The target is a replication terminator protein from Anaerotignum, or possibly one domain of it. The site combines the exposed edge of a β-strand with a largely hydrophobic surface formed by neighboring strand, helix and loop residues.

Target sequence: MENAKEFDLAAFAGGAVSERIQDAIQKVYENIADPNTELDKARKLTIELIFKPSKTDREMVDVQVVAKTTLQPRKAINSTMVIAKDNNGAVIAQEWDKNVMRGQQEIHADETRGVIDLQSRAK

The design is a 91-residue minibinder that lays its first helix across this surface and pairs its second strand with the target's strand edge.

Starting sequence: SEEALEFIEQVVEFTLADLLSGNEFVEVKVSFKKDEDGDLTFKIEVEFKFDPPLNESEGGKKFEFQLPDDEVIEVESVEELVEKLEELLSS

A model of the two together, with the target as the first chain:
Amino acid sequence: MENAKEFDLAAFAGGAVSERIQDAIQKVYENIADPNTELDKARKLTIELIFKPSKTDREMVDVQVVAKTTLQPRKAINSTMVIAKDNNGAVIAQEWDKNVMRGQQEIHADETRGVIDLQSRAK
Amino acid sequence: SEEALEFIEQVVEFTLADLLSGNEFVEVKVSFKKDEDGDLTFKIEVEFKFDPPLNESEGGKKFEFQLPDDEVIEVESVEELVEKLEELLSS
Repeated sequence: MENAKEFDLAAFAGGAVSERIQDAIQKVYENIADPNTELDKARKLTIELIFKPSKTDREMVDVQVVAKTTLQPRKAINSTMVIAKDNNGAVIAQEWDKNVMRGQQEIHADETRGVIDLQSRAK
Repeated sequence: SEEALEFIEQVVEFTLADLLSGNEFVEVKVSFKKDEDGDLTFKIEVEFKFDPPLNESEGGKKFEFQLPDDEVIEVESVEELVEKLEELLSS
């Protein structure tokens, strides 16, 4: 028999630990490469290992592995919303469409602008 | 325990092997703590940065090891990180 290591991470938990770490690393790289994210802000990867000895058998240890990432969000969508009151005094919000001034959106002028109900956006 | 040390060493080596070869500006911080119940928490934090410090002329790989008393030391390689870890866990 060869002097193999007693512990093999690649085989541990059927390879799930290695796969989880690789998936997290890949997500960081994909976020860095995504042109819709801020390039010059840091990304973080955290691997946390928690070892909990068994209360009934000290030779047994429960292992928990957590992989966390801190990624940059995709760049903000910028638009303008107009806050107004309707004829009943209720506050409503409507998207401001600057393209109407240039005629491009006017081709579709019979369309209702998107109205955002601020109370219905919770989720 | 000695099984926990081997697990930690292999996770450190696995996590960092490709990161250090593929990235020029990486900070690595390693920490651990042990609570009252004997639970051991070990953490590897990797920060991917894009600008080097002004006073460095080479790649920006930086390794820090945070001791239980919050002292931070710099190490030069994954092997040195593992050696420091072994010293702390074996004492």

All structures here are computed, and every change in binding is a model's estimate, not a measurement. Each round mutates the best binder so far, called the baseline, and compares the variant with it.

## Round 1: E45D+E47A

Both glutamates sit on the binder's second strand, E45 against target T46 and E47 against target A42 and K44. The predicted hold on the target is neither tighter nor looser. D45 hydrogen-bonds to T46, while A47 only grazes target R43 and K44. Neither long acidic side chain seems essential, although a gain and a loss could be canceling.

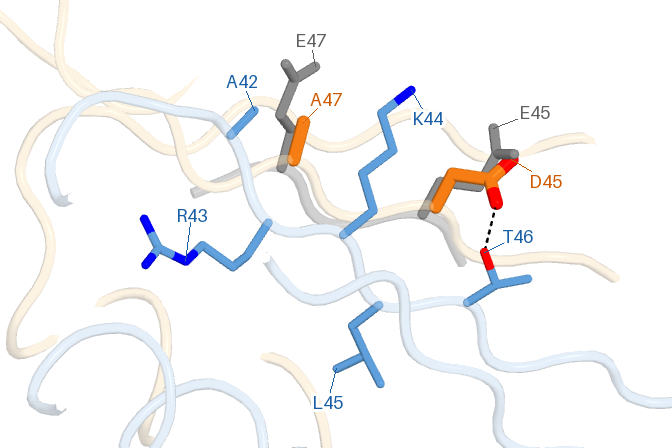
E45D+E47A near target A42 through T46, with old side chains in gray, new ones in orange and target residues in blue. These views use one predicted model apiece and draw its polar contacts as dashes; the description keeps to bonds found in a majority of the models.

## Round 2: T41M+E45F

On the same strand, T41 rests on target E48, and E45 on target T46. The variant shows far poorer predicted binding. The model finds no reliable placement for it, so there are no new contacts to interpret. Two large hydrophobic groups may suit these polar neighbors badly, but their effects cannot be separated.

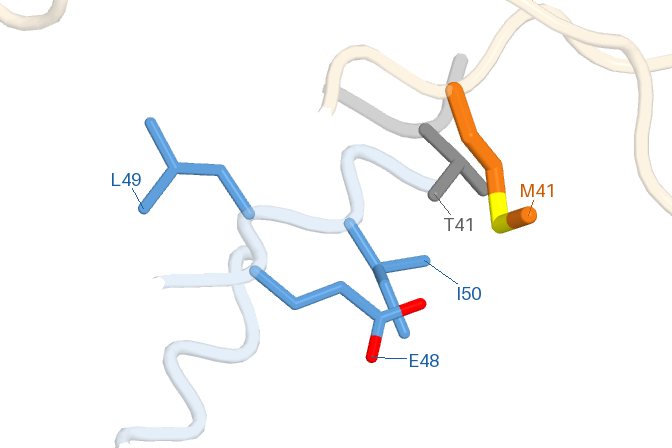
T41M, laid onto the baseline's pose, near target E48, L49 and I50.

## Round 3: L19F

L19, in the binder's first helix, leans on target Y29. With phenylalanine here, predicted association is on par with the baseline. The ring keeps Y29 and also reaches target I25 and L45, while binder E47 loses target K44. Touching more hydrophobic surface does not automatically improve a design.

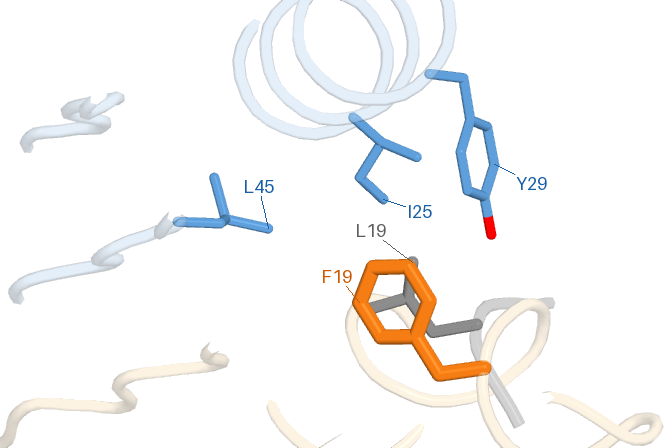
L19F with target I25, Y29 and L45.

## Round 4: E6M

Early in the helix, binder E6 lies against target F7. The mutation is predicted to be affinity-neutral. Methionine touches the same ring, which suggests that the side chain's carbon stem supplies this contact and the charge matters little.

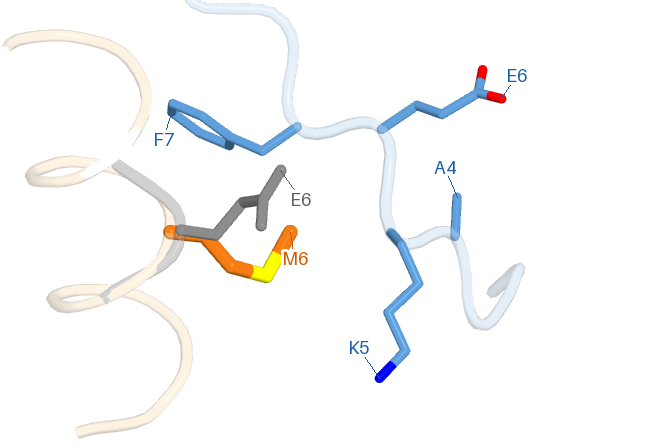
E6M beside target A4, K5, E6 and F7.

## Round 5: F42L+V46A

Binder F42 and V46 form backbone hydrogen bonds with target L49 and L45 respectively, and the F42 ring also presses on L49. The computed verdict is detrimental.

Both backbone pairings survive, and L42 still touches L49. Elsewhere, contacts shift: binder K43 gains a salt bridge to target E48, for example, while binder L19 loses target Y29. Shrinking two hydrophobic side chains may loosen the packing that supports the strand, though either could be responsible.

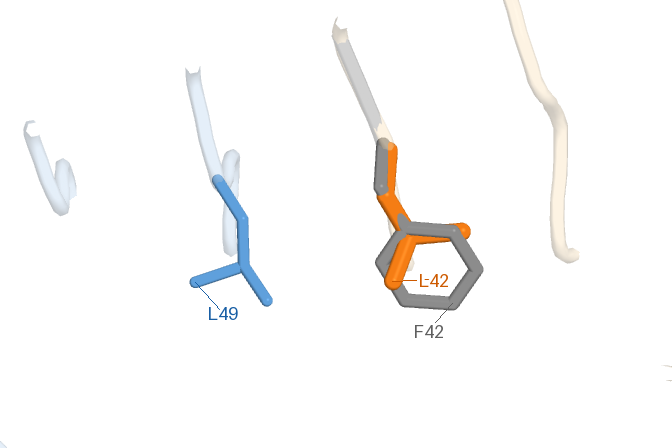
F42L against target L49.

## Round 6: I8K

The helix residue I8 sits against target F51. Lysine makes the predicted hold far looser. K8 still reaches F51, but nearby contacts disappear: binder E6 leaves target F7, binder F7 leaves target L9, and binder Q10 loses its hydrogen bond to the L9 backbone. A charge is costly to bury, and here it probably unsettles the helix.

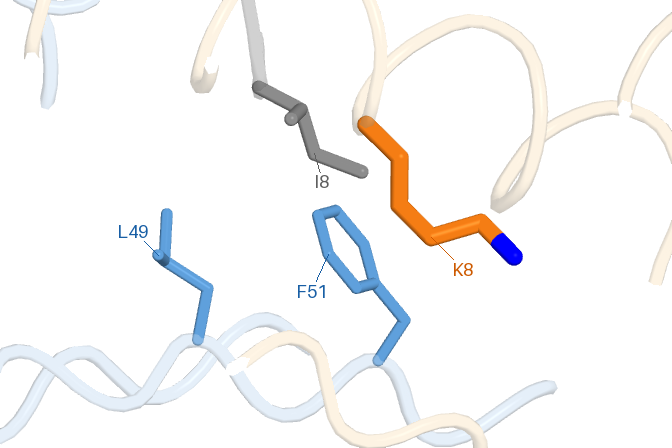
I8K with target L49 and F51.

## Round 7: G38D

G38, at the start of the binder's second strand, just brushes target F51 and P53. The variant shows essentially unchanged predicted binding. Aspartate stays equally peripheral. Binder K43 gains a salt bridge to target E48, while binder L40 and T41 lose their packing on target F51 and E48, with no evident net effect.

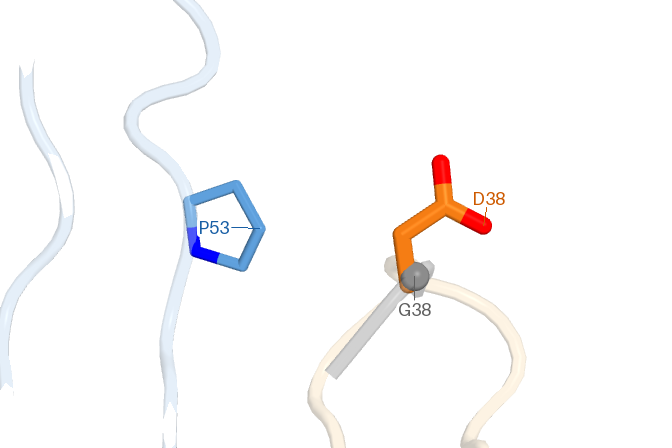
G38D near target P53.

## Round 8: T41I

Binder T41 contacts target E48 across the paired strands. For the isoleucine variant, modelled association matches the baseline. I41 keeps that contact. Both residues are β-branched, a shape that suits strands, so the hydroxyl appears dispensable. Hydrophobicity at position 41 therefore cannot alone explain round 2.

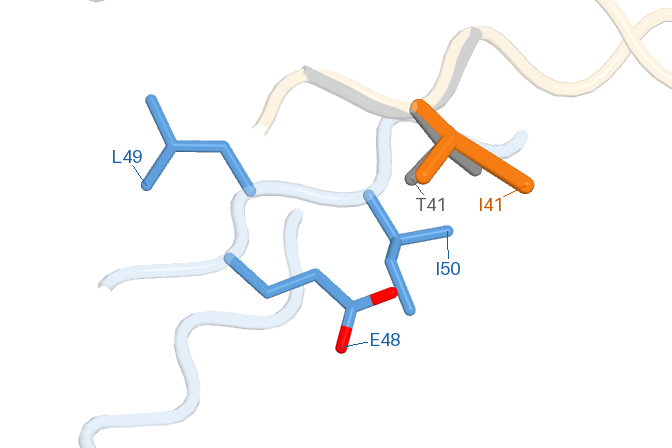
T41I beside target E48, L49 and I50.

## Round 9: V11A+F42W

V11 reaches from the helix to target L9 and L49, while F42 pairs with and packs against L49 from the strand. The combination is predicted to be strongly affinity-reducing. No trustworthy bound arrangement emerges. Alanine may leave a cavity, tryptophan may crowd the interface, or both may happen. Shrinking one side chain does not guarantee usable room for another.

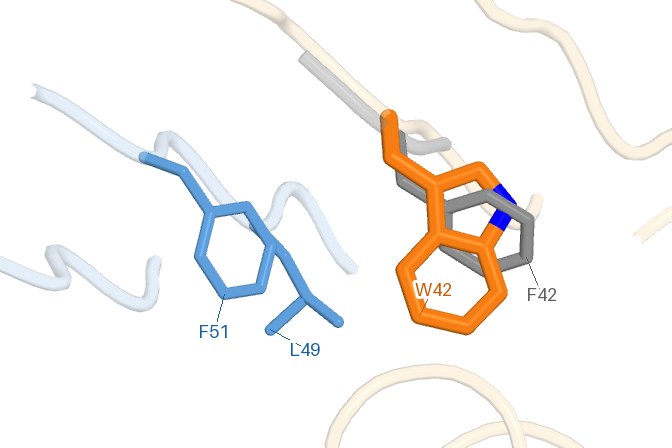
F42W near target L49 and F51.

## Round 10: E45H

Binder E45 lies against target T46. In the model, histidine here proves inconsequential. It touches and hydrogen-bonds to T46, while binder K43 loses contact with that threonine. Glutamate and histidine both fit, as does aspartate in round 1, which suggests a position tolerant of varied polar groups.

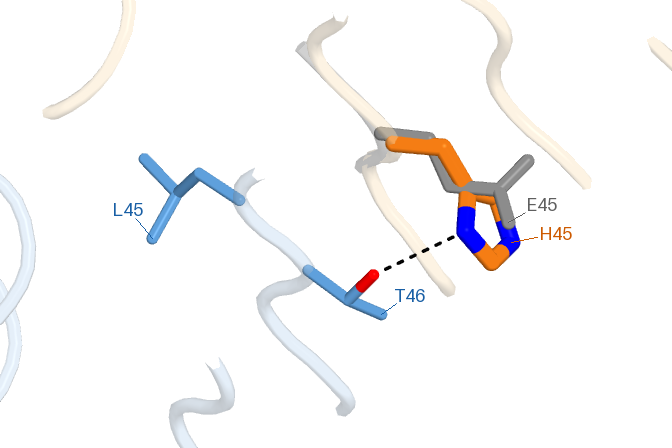
H45 from the E45H mutation, with target L45 and T46.

## Round 11: L19F+F50V

L19 contacts target Y29, and F50, in the loop after the binder's second strand, contacts target I32 and L39. The predicted hold is about as tight as before. F19 keeps Y29, while V50 retains only L39. Since L19F alone is neutral, the ring at position 50 seems to contribute little.

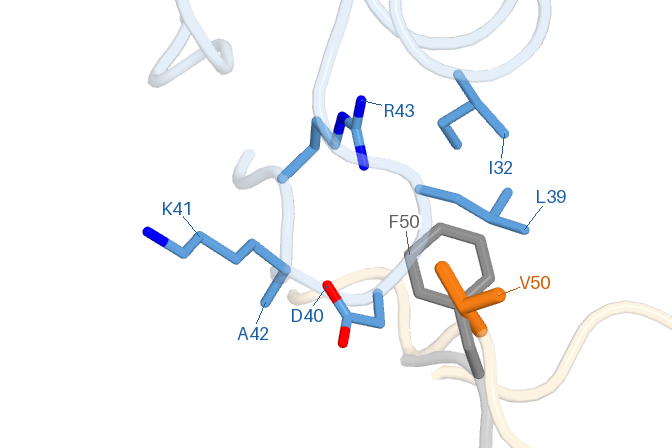
F50V near target I32 and L39 through R43.

## Round 12: G22R

G22, at the end of the binder's first helix, makes no lasting contact with the target. The variant shows better predicted binding. R22 lies against target Y29, which binder L19 no longer touches. Arginine's long stem and flat, charged tip suit an aromatic ring, and replacing glycine may also steady the helix. G22R enters the baseline.

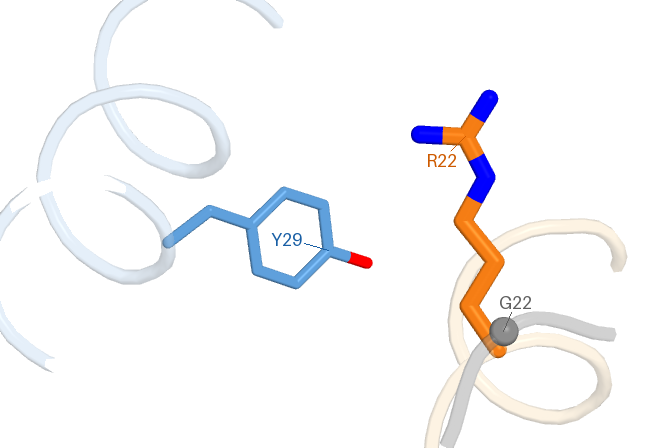
G22R with target Y29.

## Round 13: E3P+F14L

E3, near the start of the helix, has no stable target contact, whereas F14 touches target L9, S18, I21 and Q22. Predicted association is favored over the baseline.

P3 also stays clear of the target. L14 gives up L9 but keeps the other partners. Meanwhile binder F7 gains target V17, binder V11 gains target I21 as binder T15 loses it, and a close approach between the like-charged E6 residues of the two chains disappears. The smaller leucine may let the helix settle more snugly, while proline may stabilize its first turn. Neither is tested alone, and both are carried forward.

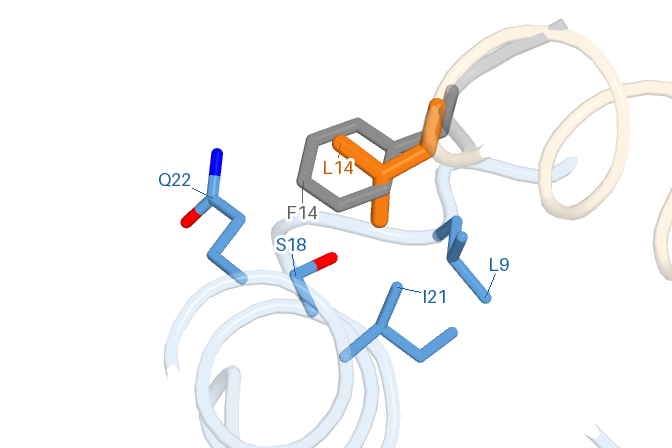
F14L among target L9, S18, I21 and Q22.

## Round 14: F7M

Binder F7 sits in a pocket lined by target F7, L9, F12, V17, L49, F51, V63 and V65. Methionine is predicted to reduce affinity sharply. It keeps target F7, F12, F51 and V63 but loses the rest. A slender, flexible chain apparently cannot fill the space that a broad ring occupies, even though both are hydrophobic.

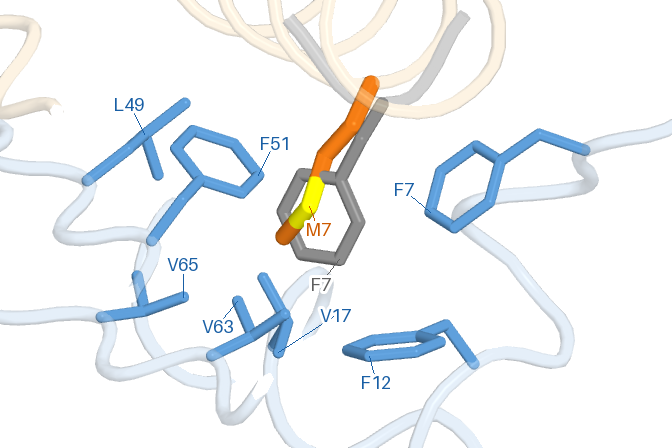
F7M amid target F7, F12, V17, L49, F51, V63 and V65.

## Round 15: E24I+D39V

Binder E24 lies in a loop without a persistent target contact, and D39 rests against target K52 from the strand. The computed effect is negligible. I24 stays uninvolved and V39 still touches K52, so an opposite charge seems unnecessary there. The hydrogen bond to target Y29 passes from binder N23 to R22, and binder I44 gains packing on target I47.

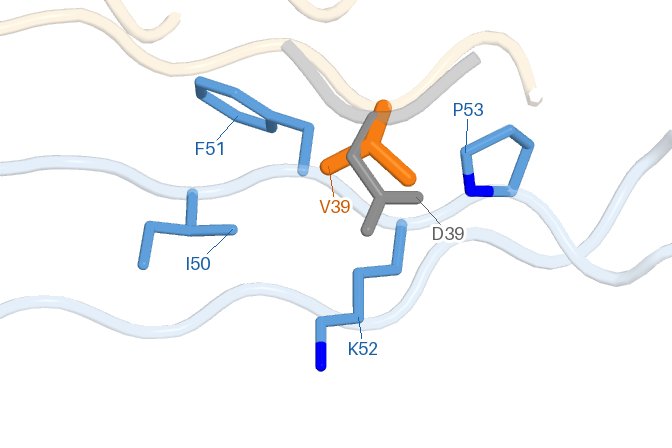
D39V beside target I50, F51, K52 and P53.

## Round 16: I8V+F50L

I8 contacts target F51, and in the current baseline F50 contacts target D40. Together, the mutations loosen the predicted hold.

V8 touches target L49 as well as F51, and L50 lies on target I32 and L39. Binder L14 picks up target L9, while binder F7 loses target V17. These contacts do not clearly explain the decline. Tolerance of valine at position 50 in round 11 casts suspicion on I8V, but does not establish it as the cause.

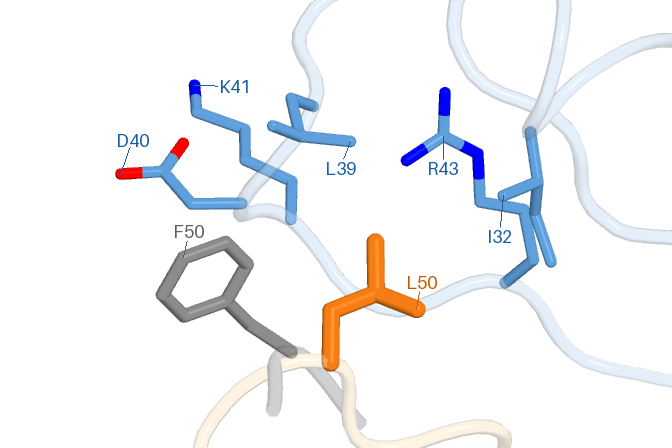
F50L near target I32, L39, D40, K41 and R43.

## Round 17: D18K

The helix residue D18 has no consistent partner on the target. The lysine variant shows poorer predicted binding. K18 reaches target Q22 and I25, but binder N23 loses its hydrogen bond to target Y29. The new contacts may not repay that loss, and a positive charge close to binder R22 could add repulsion.

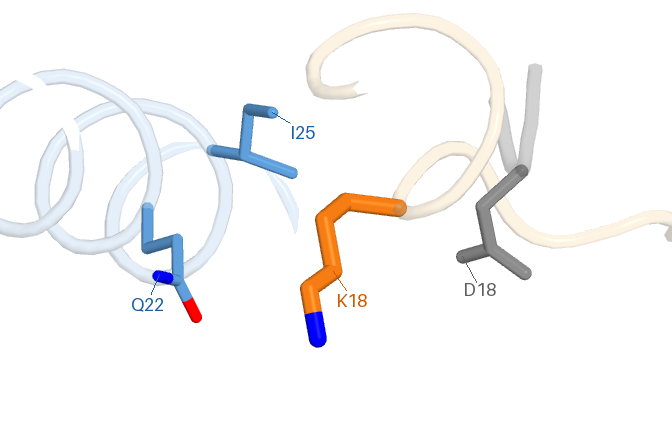
D18K with target Q22 and I25.

## Round 18: L14F+F48S

L14 touches target S18, I21 and Q22. At the end of the binder's second strand, F48 packs against target V28, I32 and R43 and forms a backbone hydrogen bond with R43. Predicted association is heavily disfavored relative to the baseline.

S48 keeps the backbone bond but none of the packing. F14 regains target L9, while binder F7 loses target V17 and binder V11 loses target I21, reversing gains from round 13. Earlier baselines accommodate F14, so uncovering the hydrophobic patch beneath F48 is plausibly the larger cost, though this round cannot apportion it.

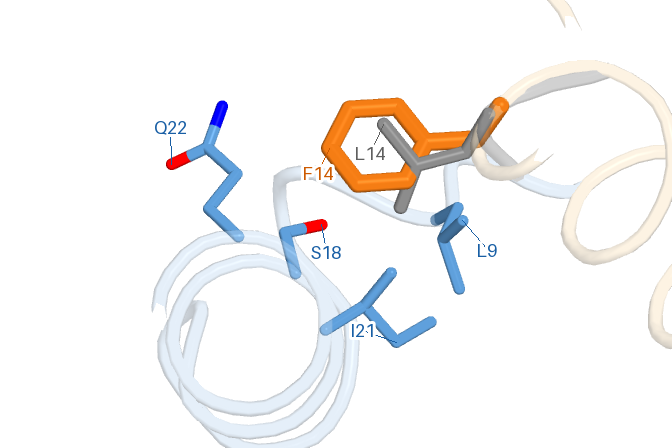
L14F among target L9, S18, I21 and Q22.

## Round 19: E6Q+L40I

Binder E6 touches target F7 and hydrogen-bonds to its backbone, while L40 packs on target F51 and pairs with it backbone to backbone. The combination is computed to be affinity-neutral. Q6 loses the hydrogen bond but stays against the ring, and I40 preserves both interactions with F51. These conservative substitutions apparently keep enough of the original shape.

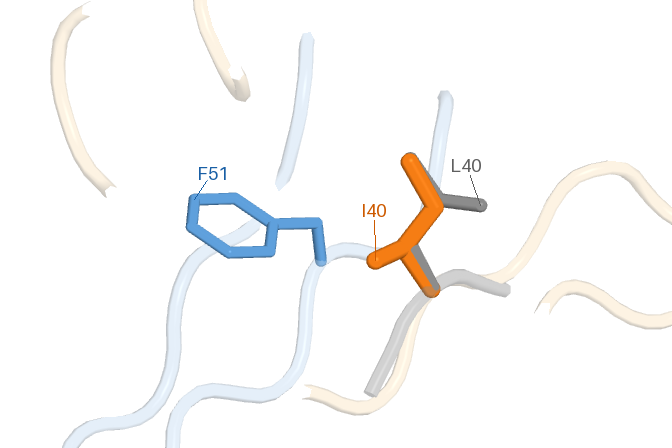
L40I against target F51.

## What the target wants

The best design is the baseline from round 13, carrying E3P+F14L+G22R. Its modelled interface is confident, and its predicted binding is far better than that of the starting design.

Final sequence: SEPALEFIEQVVELTLADLLSRNEFVEVKVSFKKDEDGDLTFKIEVEFKFDPPLNESEGGKKFEFQLPDDEVIEVESVEELVEKLEELLSS

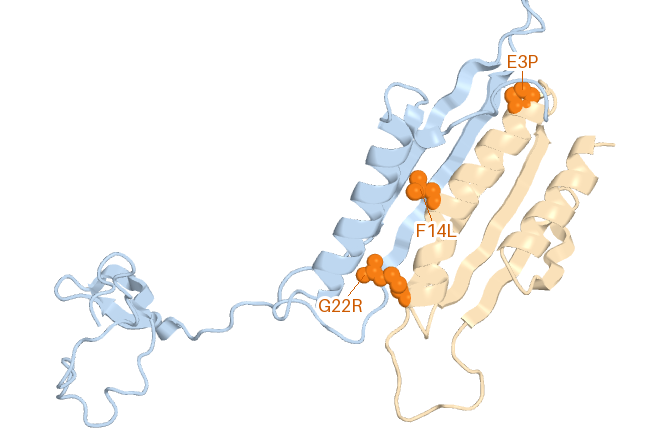
The final complex, with the target in pale blue, the binder in pale orange and side chains that differ from the start as orange spheres.

The predictions favor a helix anchored by hydrophobic side chains of the right shape. Binder position 7 wants a phenylalanine ring in the pocket that includes target F12, L49, F51 and V63, with isoleucine at position 8 against target F51. The best design adds V11 against target L9, I21 and L49, and L14 against the target helix, the latter favored in combination with P3. Arginine at position 22 is preferred to glycine beside target Y29.

Along the strand, the favored design pairs the backbones of binder residues 40, 42, 44, 46 and 48 with target F51, L49, I47, L45 and R43. It retains F42, V46 and F48, with the last covering target V28 and I32, although evidence for these side chains comes only from double mutations. Binder positions 6, 19, 38, 39, 41, 45, 47 and 50 accept at least some substitutions with little predicted effect.

The predictions argue against methionine at binder position 7, lysine at 8 or 18, and the T41M+E45F combination. They also discourage the tested pairs that resize hydrophobic residues at positions 8, 11, 42, 46 or 48. Extra contacts alone are a poor guide, and what the predictions favor is filling the target's hydrophobic surface while preserving the surrounding fit.